# Fitting a minibinder to a protein tyrosine phosphatase

A tryptophan on a loop is the landmark of this site on the target, a protein tyrosine phosphatase. Small residues precede it in the loop, while nearby helices present a pair of tyrosines and a patch of asparagine, arginine and leucine.

The target sequence: MIKVLFVCLGNICRSPMAEAVFQNMIDTAGLSDQISIDSAGTGSWHIGEPAHRGTRAVLKKHNIDYTGSARQITRDDLNSFDYILAMDQSSLSNIRRLVNGTQAEIALFLHYAHKDGIVNTETVPDPYYDGRFDDVYDLVNKGCQALLKQIRATHHL

The starting minibinder, 91 residues long: QSRVALEVADGRARVRVDDREFVFEVLEGELRFLERRRVAPPSPEESSPNNASVEADGYLYQAMASPEGEVYLERMDLETGESIHVTARIQ

Predicted complex (target, then binder):
Amino acid sequence: MIKVLFVCLGNICRSPMAEAVFQNMIDTAGLSDQISIDSAGTGSWHIGEPAHRGTRAVLKKHNIDYTGSARQITRDDLNSFDYILAMDQSSLSNIRRLVNGTQAEIALFLHYAHKDGIVNTETVPDPYYDGRFDDVYDLVNKGCQALLKQIRATHHL
Amino acid sequence: QSRVALEVADGRARVRVDDREFVFEVLEGELRFLERRRVAPPSPEESSPNNASVEADGYLYQAMASPEGEVYLERMDLETGESIHVTARIQ
Repeated sequence: MIKVLFVCLGNICRSPMAEAVFQNMIDTAGLSDQISIDSAGTGSWHIGEPAHRGTRAVLKKHNIDYTGSARQITRDDLNSFDYILAMDQSSLSNIRRLVNGTQAEIALFLHYAHKDGIVNTETVPDPYYDGRFDDVYDLVNKGCQALLKQIRATHHL
Repeated sequence: QSRVALEVADGRARVRVDDREFVFEVLEGELRFLERRRVAPPSPEESSPNNASVEADGYLYQAMASPEGEVYLERMDLETGESIHVTARIQ
């Protein structure tokens, strides 16, 4: 089982969106028995909250379900996930400060899409402050496409 | 969008959000909001948009300004991964 964790600050906007979009892709590809997905936040302030209404609205627009609740990243996550993908540089830096010897690939979520030339940024802007959830969805969708391509190639799926 | 700076020293955490400073007392097992006061906004070099973090004394401190007018402060123990937090209102 390949375990993938998406991480942002609050786990209500970006990382739930990435989790939902990626889950839909692996279901469609018939890979749900081989890839396990979750999301978490570096902060604890929203623990127990559903995804932000803007995230839920854009996912519904694209016929994607999400029913998760916000949680904070743990030290156990750092030792159990194969991919830990931060939505921005701030989250990446904070994850790395918590790490103590892991085999996980810890990287920016958009690294693979940026490397493949399908996006021109490595960070996902936070729609919590400006409400631009559709723009974030477009980046997240492209990021998930490149990530799945990378995982399939690396793990011969 | 707010400029946020975070400073931790001498048993205090100071969160500057634009022209306001929120002062928190750092206690064993607790963060306590003490006061809010008007200050000069932090410089771009000393701040970042909407959130800031700093490592101090084996802890990771994170502060966030919400669009609804709240300031969140969290302290995570880097050895155990356990955290505590506190909220203060900007208004």

The binder lays several strands and their loops across the site. Every structure and outcome here is a computed prediction, and none has been tested by experiment. Each design makes replacements in the working design, the best binder so far.

## The target's tryptophan and the helices around it

What happens with N50W/Y72V, when the binder's loop residue N50 rests against target Y129 and its strand residue Y72 against target W45? Predicted binding is reduced, and the starting sequence remains the working design. The new side chains keep those partners, but binder M64 loses touch with target L9 and Y128. The changes in size may unsettle nearby packing, though neither replacement can be blamed alone.

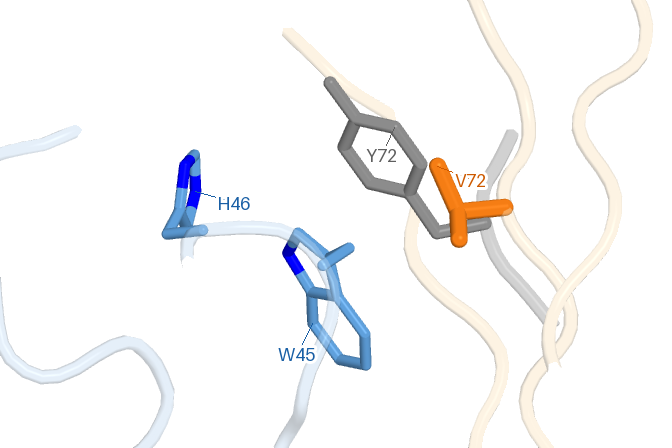
Binder Y72V beside target W45 and H46, with the old side chain gray, the new one orange and the target's residues blue. Only one of the repeated predictions is pictured each time, with dashes for its possible hydrogen bonds; the description keeps to bonds found in a majority of the models.

Binder A65 hydrogen-bonds through its backbone to target Y129, so how does A65P fare in this strand? Predicted binding is essentially unchanged, and alanine stays. Proline preserves the bond, plausibly because its carbonyl can still accept one. Binder N50 gains a backbone bond to target Y129, while binder E55 loses its salt bridge to target R97, among other shifts that may cancel out.

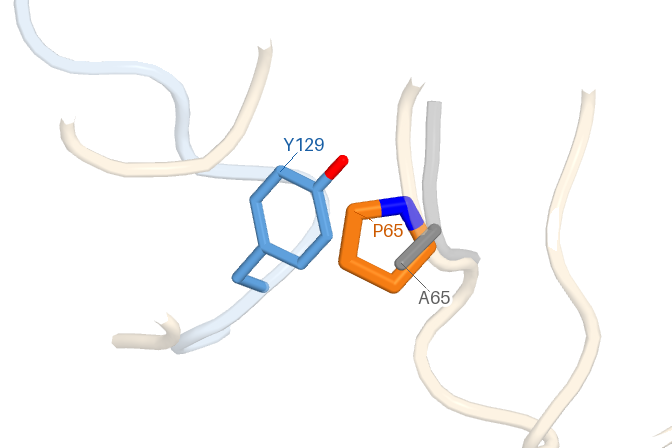
Binder A65P next to target Y129.

What about Y72I/L78S, which alters the binder's contact with target W45 and a loop leucine lying against target R97 and L98? The pair is predicted to destabilize the complex and is dropped. I72 still meets the tryptophan, and S78 keeps a backbone bond to target R75, but the leucine's packing disappears. Losing that nonpolar cover is a likely cost, although the isoleucine may contribute.

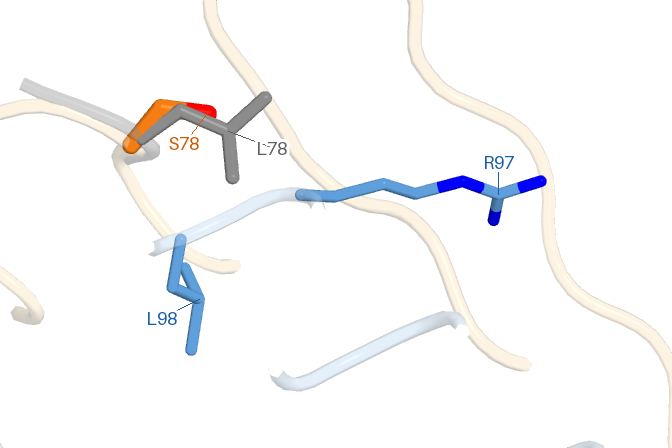
Binder L78S near target R97 and L98.

How does the complex respond to V54A/S66T/Y72L/H85N? On the binder's strands, V54 only grazes target R97, S66 grazes the target's tyrosines, and Y72 and H85 lean on target W45, with H85 also hydrogen-bonding to target S44. Predicted binding is improved, and this becomes the working design. L72 and N85 retain their predecessors' contacts, A54 and T66 contribute little directly, and binder E74 now also nestles against target S44. Smaller neighbors may fit the tryptophan loop better, but no single replacement can take the credit.

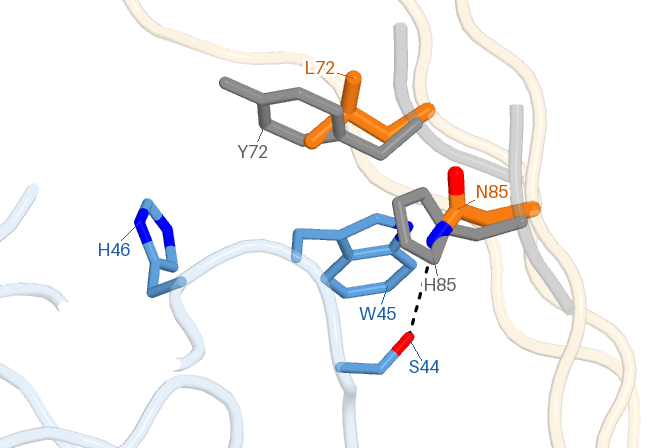
Binder H85N and Y72L around target S44, W45 and H46.

Does P67L matter, given that this binder loop proline sits against target Y128 and Y129? Predicted binding stays about level, so proline remains. Leucine touches the same rings, suggesting that either nonpolar side chain can serve.

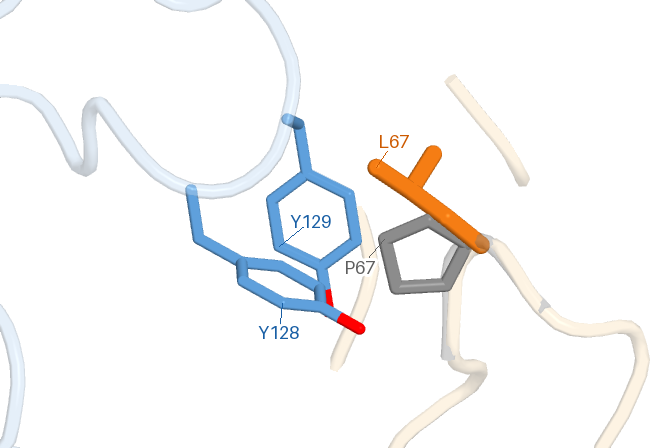
Binder P67L alongside target Y128 and Y129.

What follows from S53Y/L60S/L72R/E79D? Binder S53 hydrogen-bonds to target N94, L60 on the next strand covers target N94 and R97, L72 meets target W45, and E79 here only brushes target R75. The design is predicted to destabilize the complex greatly and is discarded. Y53 engages target N94 and R97, but S60 hardly reaches that helix, and D79 stays marginal. R72 still touches the tryptophan, while binder Q62 no longer does. Stripping away the leucines and putting a charge beside the ring could both be costly.

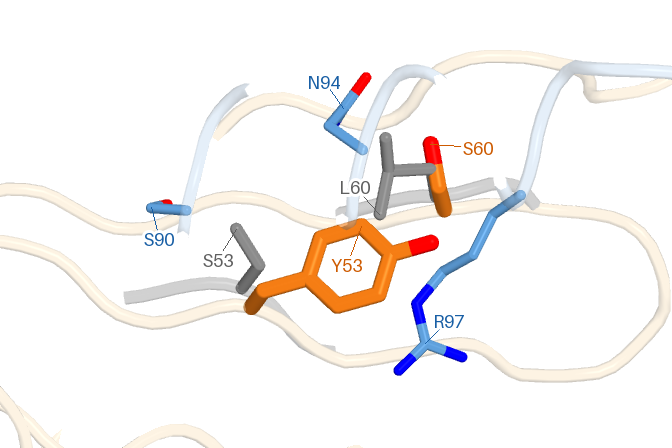
Binder S53Y and L60S facing target S90, N94 and R97.

What is the effect of E55Q, which neutralizes the binder strand residue that forms a salt bridge with target R97? There is little change in predicted binding, and E55 is retained. Q55 scarcely reaches the arginine, so the bridge seems to add little, perhaps because water competes for the charges.

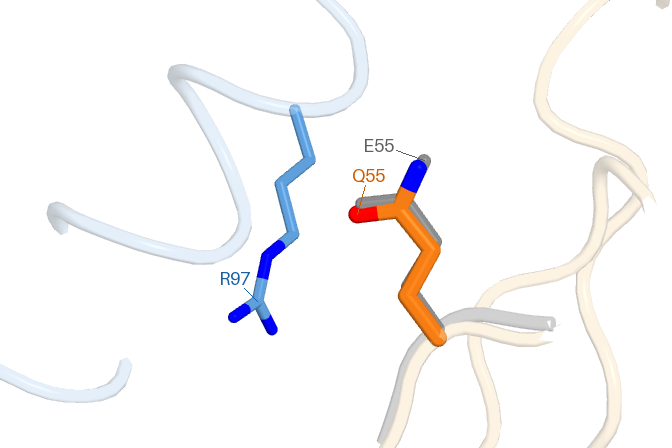
Binder E55Q opposite target R97.

## The target's serine loop and tyrosine pair

The binder's strand residue E74 lies along target G43, S44 and W45, hydrogen-bonding to target Q72 and to the serine's backbone and side chain. What does shortening it with E74D do? The replacement is predicted to stabilize the complex and joins the working design. D74 keeps the serine bonds and the tryptophan contact while letting go of target G43 and Q72. A shorter, less flexible side chain may make those bonds at a lower cost, so fewer contacts need not mean a poorer fit.

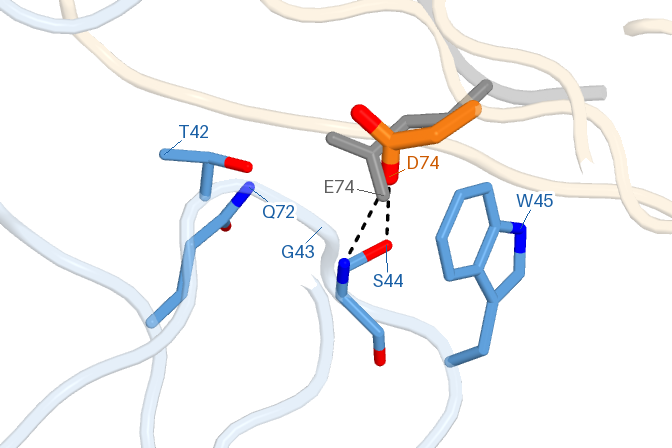
Binder E74D among target T42, G43, S44, W45 and Q72.

How does M64F fare, where the binder's strand methionine fits among target L9, W45 and Y128? It reduces predicted binding, so methionine stays. F64 keeps those partners and adds target Y129, so the contacts alone do not explain the loss. A rigid ring may adapt to this space less well than a flexible chain.

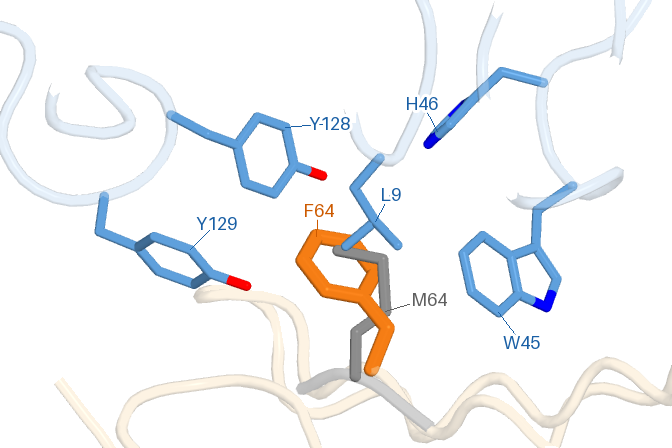
Binder M64F amid target L9, W45, H46, Y128 and Y129.

What comes of A65P/E70D, which pairs the binder position bonded to target Y129 with a strand residue that has no lasting target contact? Predicted binding improves, and both replacements are carried forward. P65 holds the backbone bond, binder N50 gains its own to the same tyrosine, and binder P67 slips off that ring. D70 still has no steady partner. Since proline alone made little difference earlier, the gain may involve D70 or the replacements adopted since, and the contacts do not settle which.

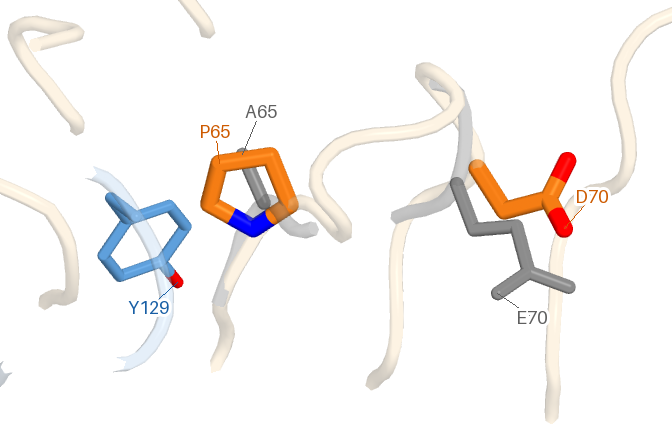
Binder A65P and E70D, shown with target Y129.

With binder N50 now both touching target Y129 and bonding to it, what does N50K bring? Lysine is predicted to destabilize the complex and is not kept. It still lies against the ring, as binder M64 and P67 now do, but its backbone bond is gone. Asparagine may better support the shape of this binder loop.

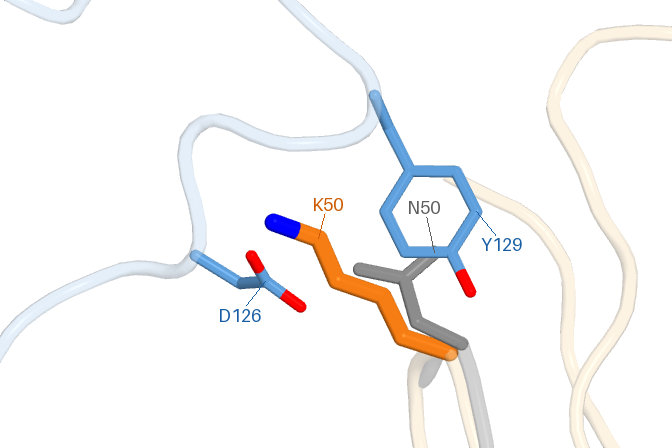
Binder N50K near target D126 and Y129.

What if D74E restores the longer acid where the binder bonds to target S44 and touches W45? Predicted binding is reduced, and aspartate stays. Glutamate again reaches target G43 and Q72, which supports the inference that a compact fit matters more here than extra reach.

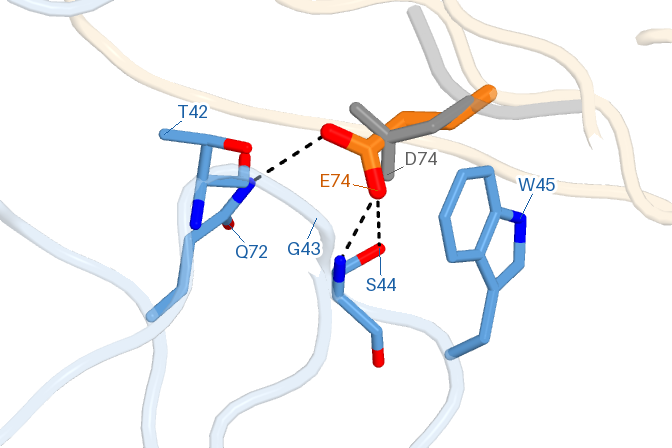
Binder D74E beside target T42, G43, S44, W45 and Q72.

## The binder's strands and flanking loops

What do the larger side chains of S53L/L60Y/Q62W/M64W do? Binder S53 and L60 face target N94, Q62 hydrogen-bonds to target T42 and N94 and touches W45, and M64 sits among target L9, W45 and Y128. Predicted binding falls sharply, and the working design stands. The binder can no longer be placed reliably on the target, so there are no new contacts to interpret. Crowding and the loss of polar partners are plausible causes.

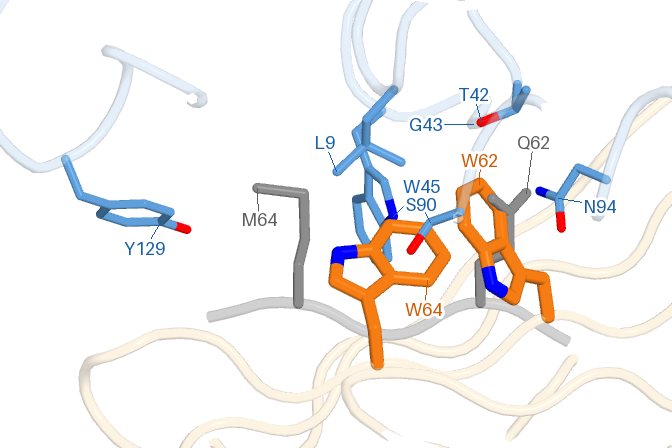
Binder Q62W and M64W with target L9, T42, G43, W45, S90, N94 and Y129.

Does P65V make a difference at the binder's backbone link to target Y129? Predicted binding is much the same, and proline is kept. V65 makes that link too, while binder N50 loses its bond to the tyrosine and binder P67 regains contact with it. A bond made by the backbone probably explains why alanine, proline and valine are all tolerated.

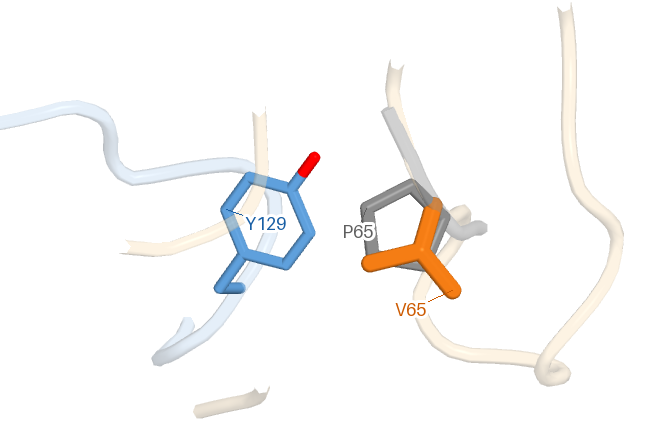
Binder P65V against target Y129.

How does D74I play out, putting a nonpolar side chain where the binder's aspartate bonds to target S44 and touches W45? It is predicted to destabilize the complex severely and is set aside. I74 lies against target G43, S44 and W45 without hydrogen-bonding to them. Binder Q62 also loses its bond to the backbone of target T42, and binder L73 its backbone bond to target W45. Packing apparently cannot substitute for this polar network.

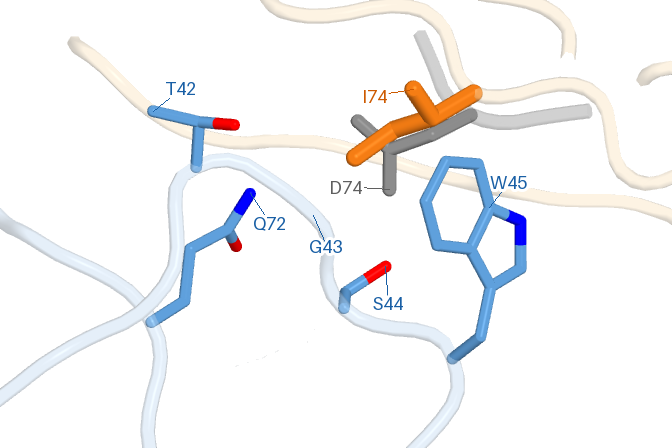
Binder D74I near target T42, G43, S44, W45 and Q72.

Where does L72Y/D77L/L78E/N85L lead? Binder L72 and N85 flank target W45, with N85 bonded to target S44, while D77 skims target L98 and L78 covers target R97 and L98. The result is a large reduction in predicted binding, and nothing is adopted. Y72 touches target W45 and H46, but L77 and L85 find no steady partner, and E78 keeps only its backbone bond to target R75. The lost leucine packing and serine bond are likely contributors, though their shares cannot be separated.

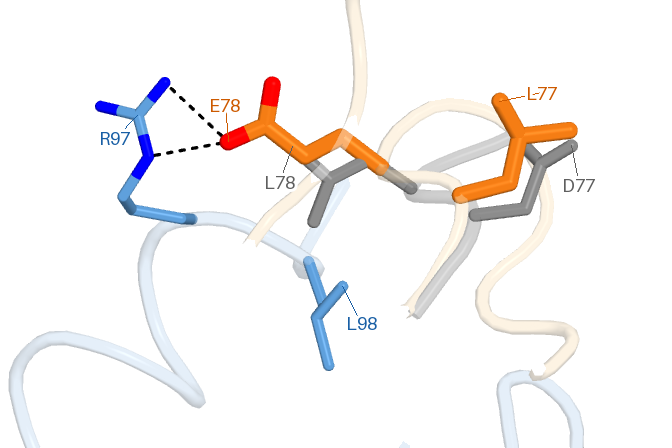
Binder L78E and D77L by target R97 and L98.

And what of N51Q/M76F/E79D/N85S? In the binder's loops, N51 touches target L9 and bonds to target S90, and E79 bonds through its backbone to target R75. On its strands, M76 meets target Q72 and L98, and N85 meets target S44 and W45. Predicted binding is greatly reduced, leaving the working design as it is. Q51 loses the hydrogen bond, and D79 and S85 hardly reach their partners. F76 keeps the methionine's contacts, but binder L78 comes away from target R97 and L98. The ring may displace that leucine, compounding the polar losses.

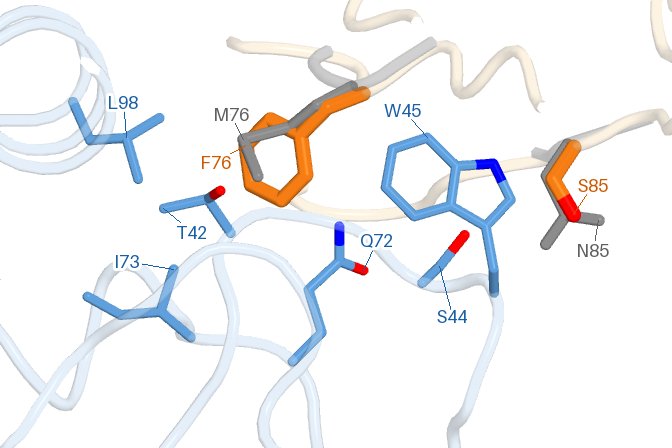
Binder M76F and N85S with target T42, S44, W45, Q72, I73 and L98.

What does N51D/Q62K/P65R/P67V do? Binder N51 bonds to target S90, Q62 bridges target T42 and N94, P65 bonds to target Y129, and P67 rests on target Y128. This design is predicted to destabilize the complex strongly and is not kept. R65 and V67 add contacts with the tyrosines, but D51 loses the bond to target S90. K62 still bonds to the backbone of target T42, but no longer to its side chain or to target N94. Lysine cannot accept hydrogen bonds as glutamine does, which may account for part of the loss.

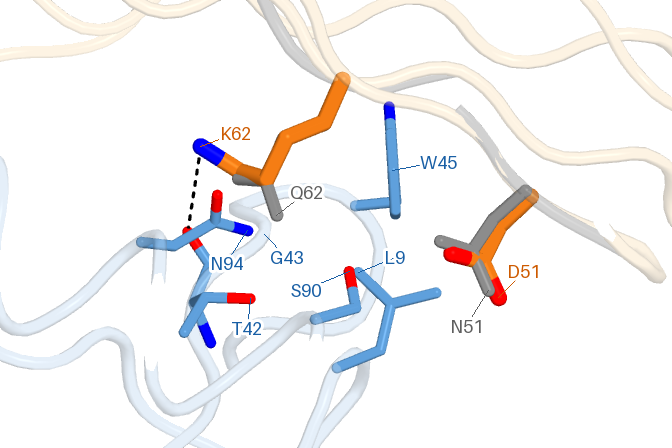
Binder Q62K and N51D among target L9, T42, G43, W45, S90 and N94.

## The interface as a whole

The best design overall carries V54A/A65P/S66T/E70D/Y72L/E74D/H85N. Its predicted binding is greatly improved over the start, and its interface is modelled with confidence.

Its sequence: QSRVALEVADGRARVRVDDREFVFEVLEGELRFLERRRVAPPSPEESSPNNASAEADGYLYQAMPTPEGDVLLDRMDLETGESINVTARIQ

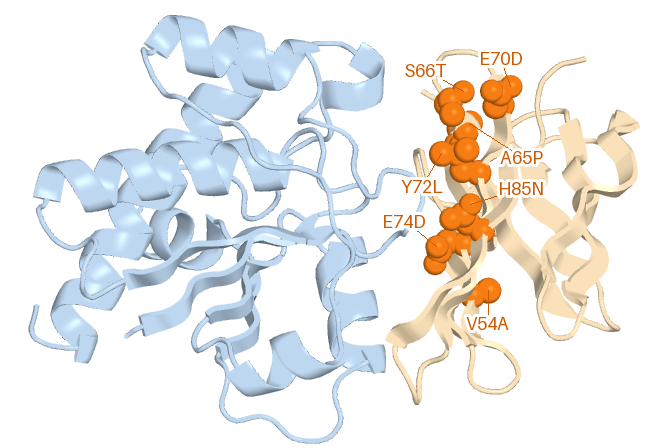
The whole final complex, with the target pale blue, the binder pale orange and the side chains that differ from the start as orange spheres.

At the target's tryptophan loop, the predictions favor compact polar side chains beside nonpolar ones of moderate size. The clearest preference is aspartate at binder position 74, bonding to target S44, where glutamate does worse and isoleucine far worse. Methionine at binder position 64 is preferred to phenylalanine against target L9, W45 and Y128, and asparagine at binder position 50 is preferred to lysine beside target Y129.

Combined replacements give less certain support to the rest: binder Q62 linking target T42 and N94, binder L72 and N85 around target W45, binder N51 at target S90, and binder L60, M76 and L78 covering the target helix that bears N94, R97 and L98. Binder positions 55, 65 and 67 tolerate the modest replacements tried there singly. The predictions argue against crowding the central strands with aromatic rings, making the packing leucines polar or charged, and trading the hydrogen bonds to target S44 for nonpolar contact.